# Mutating a nanobody against holo-ACP synthase

How can a nanobody grip a surface that is both greasy and charged? This site on holo-ACP synthase from Archangiaceae mixes aliphatic and aromatic side chains with acids and bases, so a binder must cover hydrophobic surface without leaving polar groups buried and unpaired.

Target sequence: MRLVGHGIDIVEVGRIRDLLATSREDFEPAWFTSVEQEAARQHPDPAAFYARRHAAKEAVLKALGTGLTQDIAPIDVEIQAQESGAPVVVLSGGALAVAKQLGIRRWLLSISDTEHLAIASALALQDDS

Starting nanobody: QVQLQESGGGLVMTGGSLRLSCAVSGRKVPFFQAAWFRQAPGKEREFVSGMLWYNGETYSADSVKDRFTISRDKTKNTVYLQMNSLKPEDTAVYYCAASLSIYPESVIRPEGLAYWGQGTQVTVSS

Backbone model:
Amino acid sequence: MRLVGHGIDIVEVGRIRDLLATSREDFEPAWFTSVEQEAARQHPDPAAFYARRHAAKEAVLKALGTGLTQDIAPIDVEIQAQESGAPVVVLSGGALAVAKQLGIRRWLLSISDTEHLAIASALALQDDS
Amino acid sequence: QVQLQESGGGLVMTGGSLRLSCAVSGRKVPFFQAAWFRQAPGKEREFVSGMLWYNGETYSADSVKDRFTISRDKTKNTVYLQMNSLKPEDTAVYYCAASLSIYPESVIRPEGLAYWGQGTQVTVSS
């Protein structure tokens, strides 16, 4: 496996909390899939949950080298959890198309947080050529 | 297909005022930031003013912060730039831009913005 991209992002949980308090109906569907929204509803602090997901999506988009574009939206990056709690990256839409062009076969994603900050690191990996 | 469409440009005398509008259409997912940039002939596109859509927080270049005000109309999905006390050096093509990013620093440089209008000419004459 060969490393072809790396992204890191940090977000203030308070910023996410403010967005949810003032603009949930716009922010939530723009940034989070229905799967992520359902998981957030089960979490005791949805703002902290969404902050972790937002940081993870940003890290993945940075590792792709594109960020957000007209063809790449935040919902193209879905962060799921394995039974162990380990995060998993699932791409769709324009993000998946770019990953295929780059030959990306795997993602490694790590997320850490405090009550105030969430940080994520994403590694994009391809097969040895 | 996202469209940002500026309007309100024109010719105005020194000391006058103009209000630019930027209408956003063709996308169901709202942008979270908007910005105005301008480009004078022979110069690079430069940041004028930006705002966080969700809370109304604004940022402006020092050269315009006391004269230009960015605002929004949530019901019309429209961003405005009120330009007062206009000077000849404000003559430029003014561009509206938008972003899904929630980070204020992402709208200060043109590279942080993927969605642009076609521009509207503002000419300030003596």

Numbering is sequential along each chain, with no antibody scheme applied. All structures and binding effects here, however plausible, are computed rather than measured. Every mutation is in the binder, and each mutant is compared with the parent sequence, the best design up to that point.

## Y103W

Q: Is Y103W predicted to weaken or strengthen association with the target?

A: It is predicted to weaken it greatly. The binder's Y103, in CDR3, hydrogen-bonds to target D9 and the I10 backbone while lying against V11, H54 and E58. Tryptophan touches target V11, E12, R15 and H54 but loses those bonds. The position probably needs a donor that can reach the target's strand.

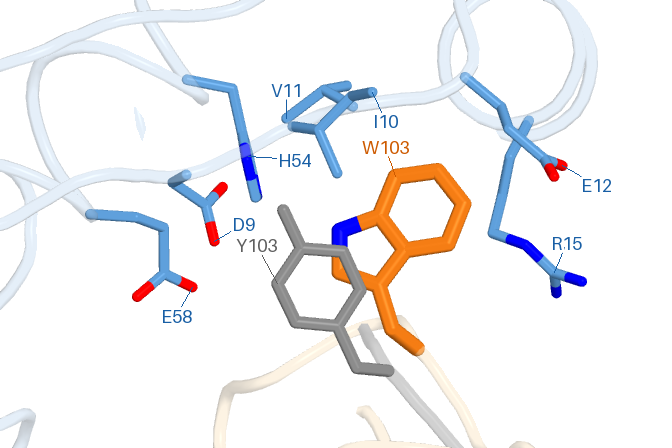
Y103W is shown with target D9, I10, V11, H54 and E58, with the old side chain gray, the new one orange and the target blue. The close-ups each come from a single predicted structure, whose polar contacts are dashed; the text goes by what most predictions agree on, which may be fewer bonds.

## L100F

Q: Does L100F make the binder bind better in the model?

A: No, predicted binding is worse. In CDR3, L100 touches target P74 and makes a backbone hydrogen bond to W31. Phenylalanine keeps these and adds contact with target A30, L68 and A73. Elsewhere, binder K74 gains a salt bridge to target D26, but binder Y54 and Y103 lose their hydrogen bonds to target R15 and D9. Those losses may outweigh the gains.

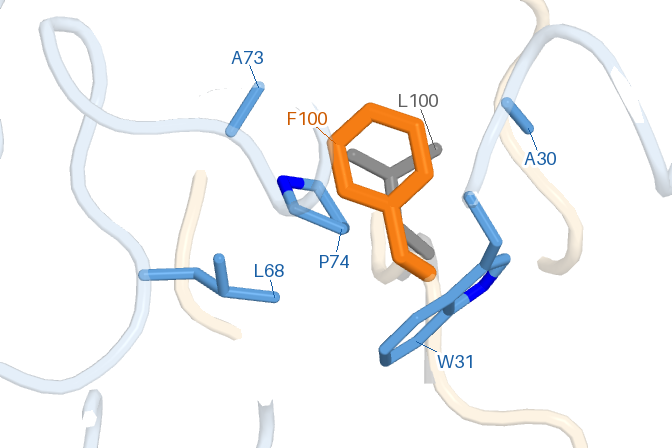
L100F is shown with target A30, W31, L68, A73 and P74.

## Y54N/L100I/Y115N

Q: What is the predicted binding verdict on Y54N/L100I/Y115N?

A: Unfavorable, with weaker binding expected. In CDR2, binder Y54 hydrogen-bonds to target R15 and covers L19, whereas asparagine only grazes L19 and S23. Binder I100 touches target W31 and L68 but lacks the backbone bond. In CDR3, N115 gives up tyrosine's hold on target T69 and Q70. The binder also shifts, and the blame cannot be divided.

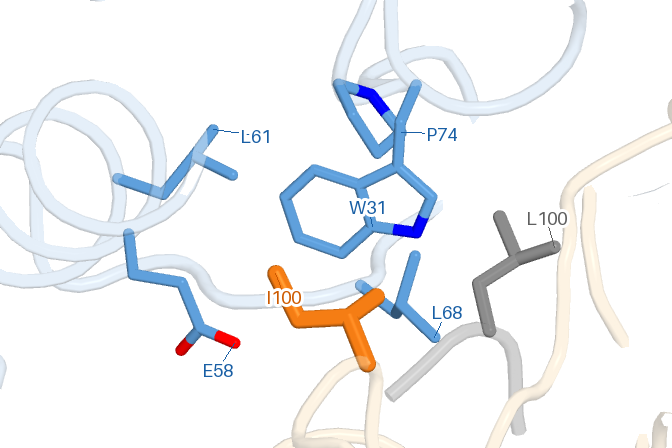
L100I is shown with target W31, L68 and P74.

## F32Y/P104Q/A114L

Q: Is F32Y/P104Q/A114L expected to loosen or tighten the complex?

A: It is expected to loosen it sharply. In CDR1, F32 rests on target D26, F27, A30 and W31, while tyrosine moves toward L19 and hydrogen-bonds to target H54. In CDR3, Q104 loses proline's light touch on target R15, and L114 leaves target T69 to brush L68. The binder shifts and loses hydrogen bonds to target D9, R15 and W31, probably too high a price for the new bond.

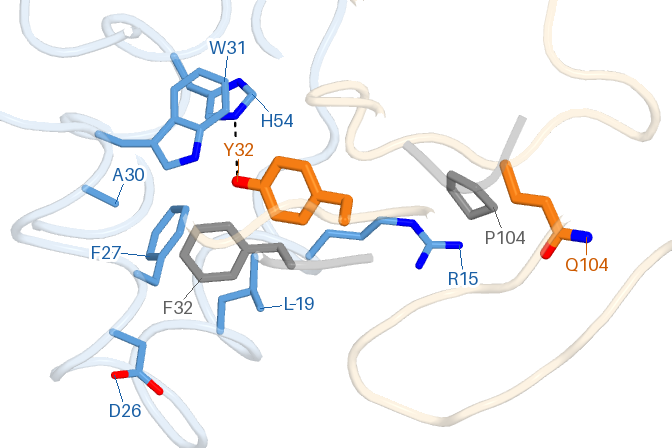
F32Y and P104Q are shown with target R15, F27, W31 and H54.

## F32L/Y54R/Y103L

Q: Does F32L/Y54R/Y103L improve predicted binding?

A: No, it is predicted to bind far worse, and the model finds no reliable placement. Three aromatic interface residues go at once. Leucine cannot make binder Y103's side-chain hydrogen bonds, and arginine at 54 might repel target R15, but neither explanation is tested alone.

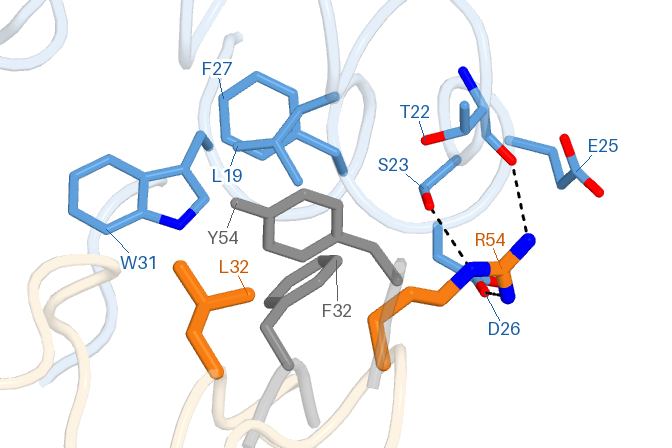
Y54R and F32L are shown with target L19, D26, F27 and W31.

## R109K

Q: What is the computed verdict on R109K?

A: Indifferent, with no real change in predicted binding. Neither side chain at this CDR3 position makes lasting target contact, and the charge is conserved. The starting design remains the parent sequence.

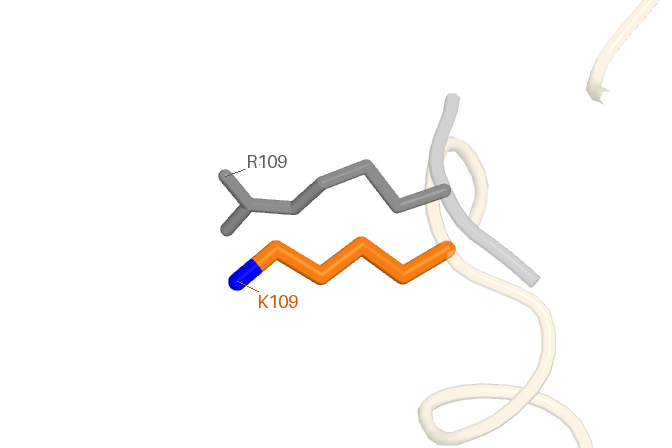
R109K is shown, with no target residue close enough to draw.

## G56K/S101G/Y103K

Q: Does G56K/S101G/Y103K weaken or strengthen the modelled association?

A: It strengthens it in the model, and this mutant becomes the parent sequence. Binder K103 replaces tyrosine's hydrogen bond to target D9 with a salt bridge and keeps the I10 backbone bond, although it sits near the like charge of target K62. In CDR3, G101 brushes target W31 as well as L68, and binder I102 gains contact with target F27. Position 56, in CDR2, has no stable contact before or after. The salt bridge is a plausible cause, but no mutant isolates it.

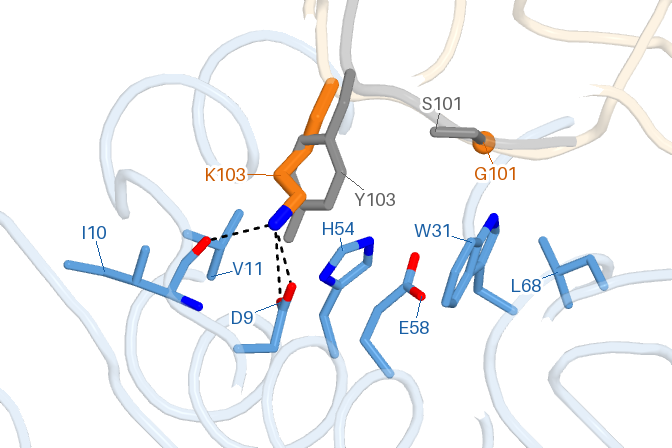
Y103K and S101G are shown with target D9, I10, W31 and L68.

## V29I/Q33M/L113Y

Q: Is the binder expected to bind better with V29I/Q33M/L113Y?

A: Yes, predicted binding goes up, and all three mutations join the parent sequence. Positions 29 and 33 in CDR1 and 113 in CDR3 make no lasting target contact in either design, so the contacts do not explain the gain.

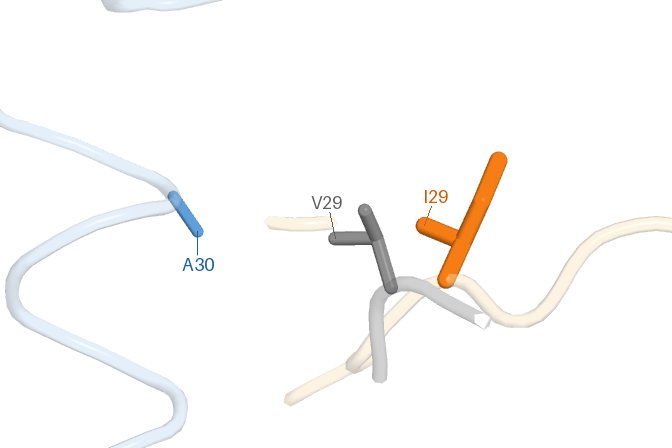
V29I is shown with target A30.

## G101I

Q: What is the modelled verdict on G101I?

A: Strongly unfavorable, with much weaker predicted binding. Glycine only skims target W31 and L68, while isoleucine presses against L68. A bulky, branched side chain may crowd this spot or restrict the CDR3 backbone, which would explain why closer contact does not help.

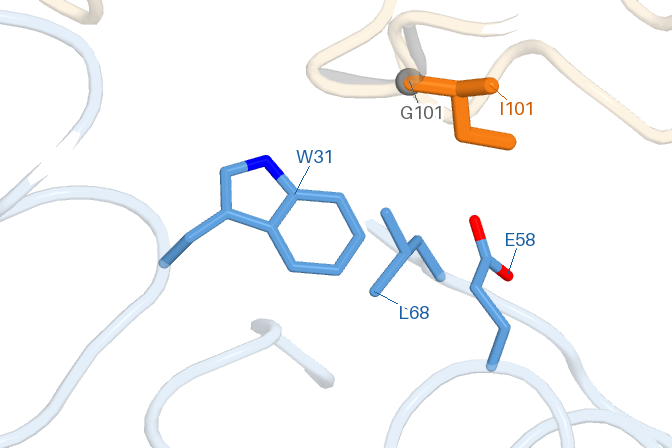
G101I is shown with target W31, E58 and L68.

## F32Y

Q: Is F32Y alone predicted to weaken or strengthen association?

A: It is predicted to weaken it severely, leaving no dependable binding geometry. In the parent sequence, F32 nestles against target L19, D26, F27 and A30. Only a hydroxyl is added, which suggests that this largely hydrophobic patch has little room for a polar tip.

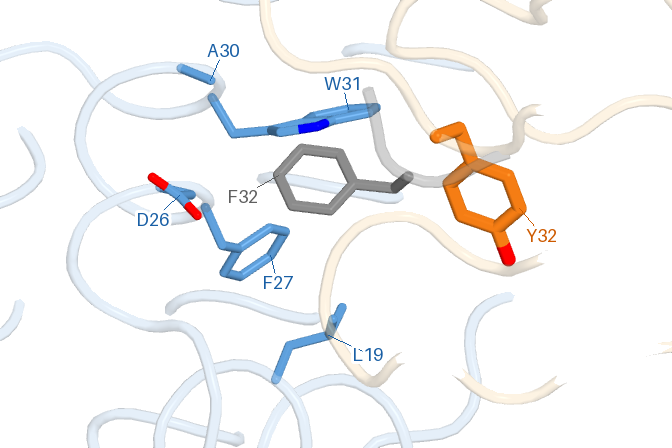
F32Y is shown with target L19, D26, F27, A30 and W31.

## L100V/G101P/P104T

Q: Does L100V/G101P/P104T give better computed binding?

A: No, computed binding is far worse, and the complex cannot be placed with confidence. In the parent sequence, L100 touches target P74 and bonds to W31, G101 lies near target L68, and P104 rests against target R15. Adding one proline and removing another could reshape CDR3, though the individual effects are unknown.

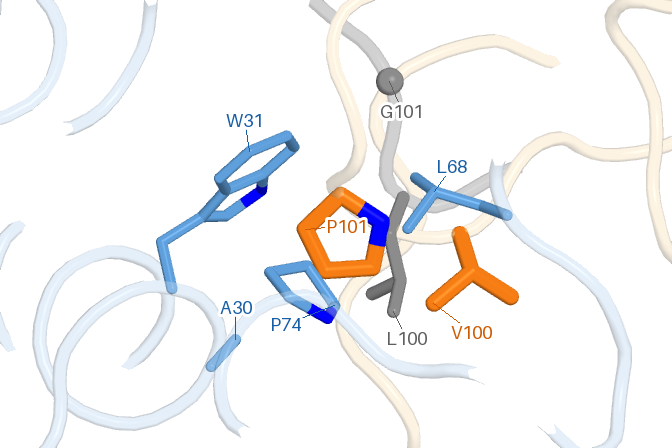
L100V and G101P, laid onto the parent sequence's pose, are shown with target A30, W31, L68 and P74.

## L52Y/Y54E/P104N

Q: What is the predicted verdict on L52Y/Y54E/P104N?

A: Very unfavorable, with much weaker binding expected and no trustworthy pose. In the parent sequence, CDR2's L52 grazes target R15, Y54 covers target L19 and S23, and P104 leans on R15. Glutamate may be a poor cover for leucine, but the other mutations could matter as much.

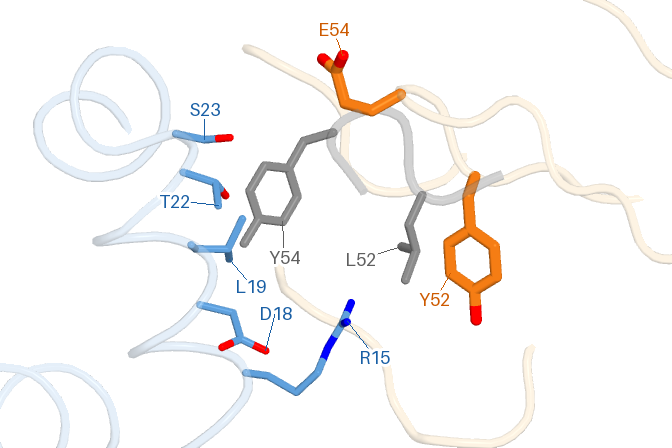
Y54E and L52Y are shown with target R15, D18, L19 and S23.

## P104Q

Q: Does P104Q alone loosen or tighten the modelled complex?

A: It loosens it in the model. Proline sits against target R15, which glutamine only brushes. The ring probably supplies both a compact contact and a stiff backbone next to binder K103.

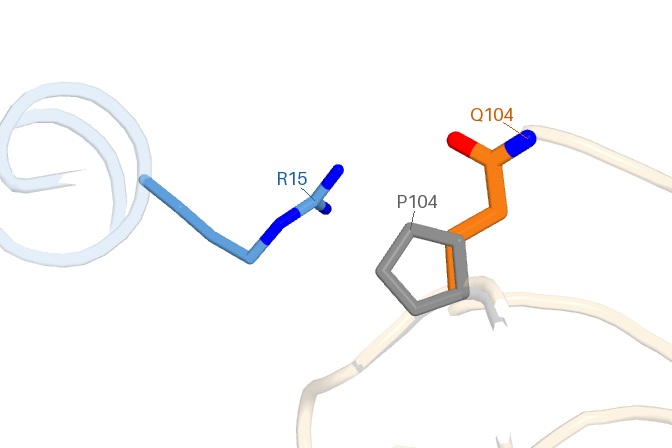
P104Q is shown with target R15.

## F32N/Y54F/G101L

Q: Is F32N/Y54F/G101L predicted to bind better?

A: No, it is predicted to bind far worse, with no settled placement. Asparagine replaces the ring against target F27, binder position 54 loses its hydroxyl near target S23, and leucine adds bulk beside target L68. The earlier single mutants make positions 32 and 101 reasonable suspects.

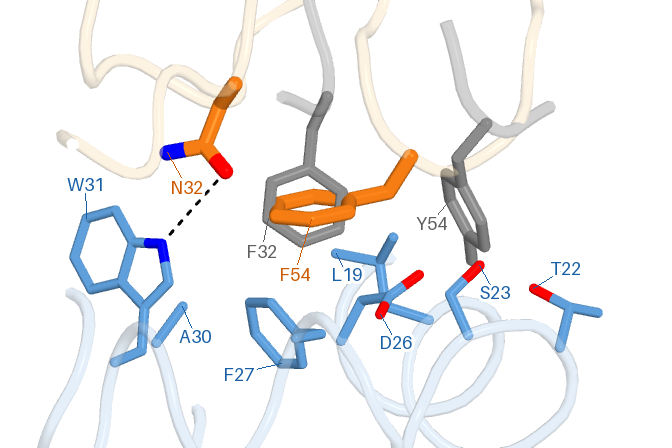
Y54F and F32N are shown with target L19, S23, D26 and F27.

## L52F/Y54F/I102V

Q: What is the computed verdict on L52F/Y54F/I102V?

A: Strongly unfavorable, with far weaker predicted binding and an uncertain pose. In the parent sequence, I102 reaches target R15, L19, F27 and H54, and valine may be too short to fill that space. A larger residue at binder 52, near target R15, or the missing hydroxyl at binder 54 could also be responsible.

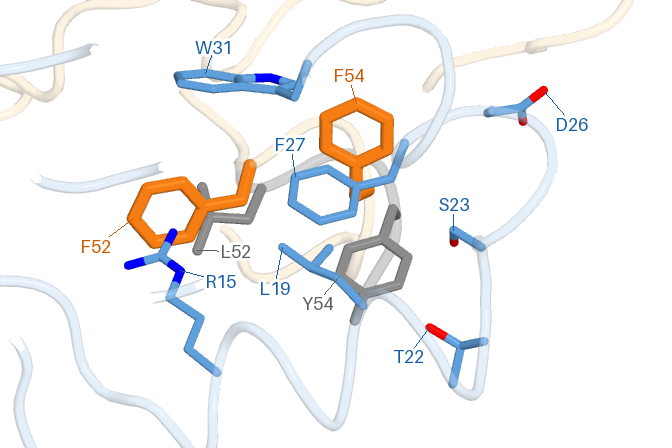
Y54F and L52F are shown with target R15, L19 and S23.

## W53F

Q: Is W53F expected to weaken or strengthen association?

A: It is expected to strengthen it, and the mutation is kept. Neither ring at this CDR2 position holds a target contact. Elsewhere, binder A114 gains a backbone hydrogen bond to target Q70, while binder L100 loses contact with target P74. The effect is presumably indirect.

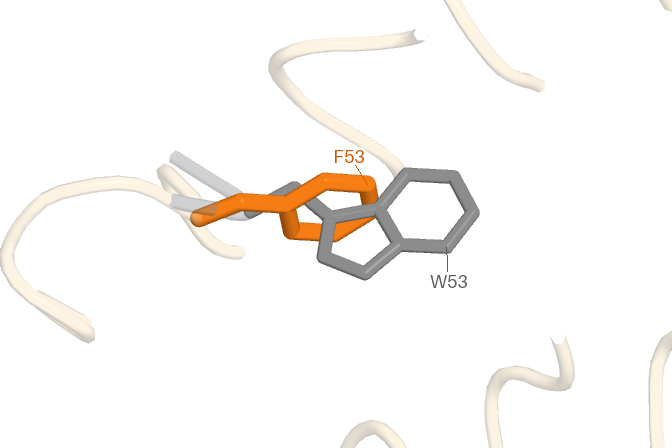
W53F is shown, with no target residue close enough to draw.

## What this target wants from a binder

The best design carries V29I/Q33M/W53F/G56K/S101G/Y103K/L113Y. It is predicted to bind far better than the start, with a confidently modelled interface.

Final nanobody: QVQLQESGGGLVMTGGSLRLSCAVSGRKIPFFMAAWFRQAPGKEREFVSGMLFYNKETYSADSVKDRFTISRDKTKNTVYLQMNSLKPEDTAVYYCAASLGIKPESVIRPEGYAYWGQGTQVTVSS

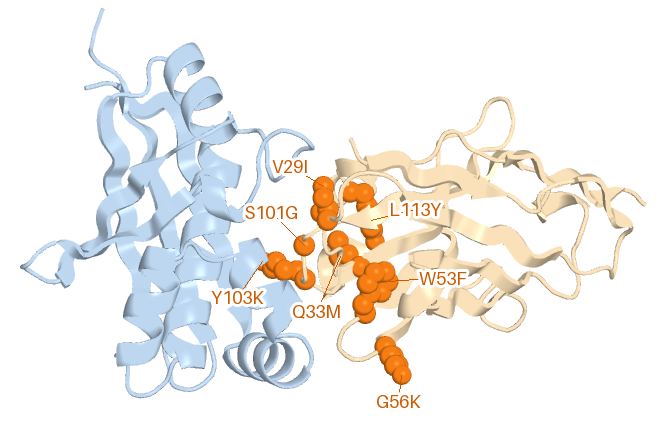
The final complex is shown with the target pale blue, the binder pale orange and side chains that differ from the start as orange spheres.

The predictions favor a hydrophobic center, with binder F32 against target F27 and A30, and binder I102 against target L19, F27 and H54. Beside it, they favor a long donor at binder 103 that reaches target D9 and the I10 backbone, lysine in the best design. Proline suits position 104, against target R15, and a small residue suits 101.

Around this center, binder Y54 hydrogen-bonds to target R15 and covers L19, though it is never mutated alone. The backbone of binder L100 bonds to target W31, framework K74 pairs with target D26, and binder A114 and Y115 hold target T69 and Q70.

The predictions argue against a hydroxyl at binder 32, a large ring at 100, bulk at 101, tryptophan at 103 and glutamine at 104. Extra contact tends not to pay when existing hydrogen bonds are lost, while loop positions that do not touch the target are still worth varying.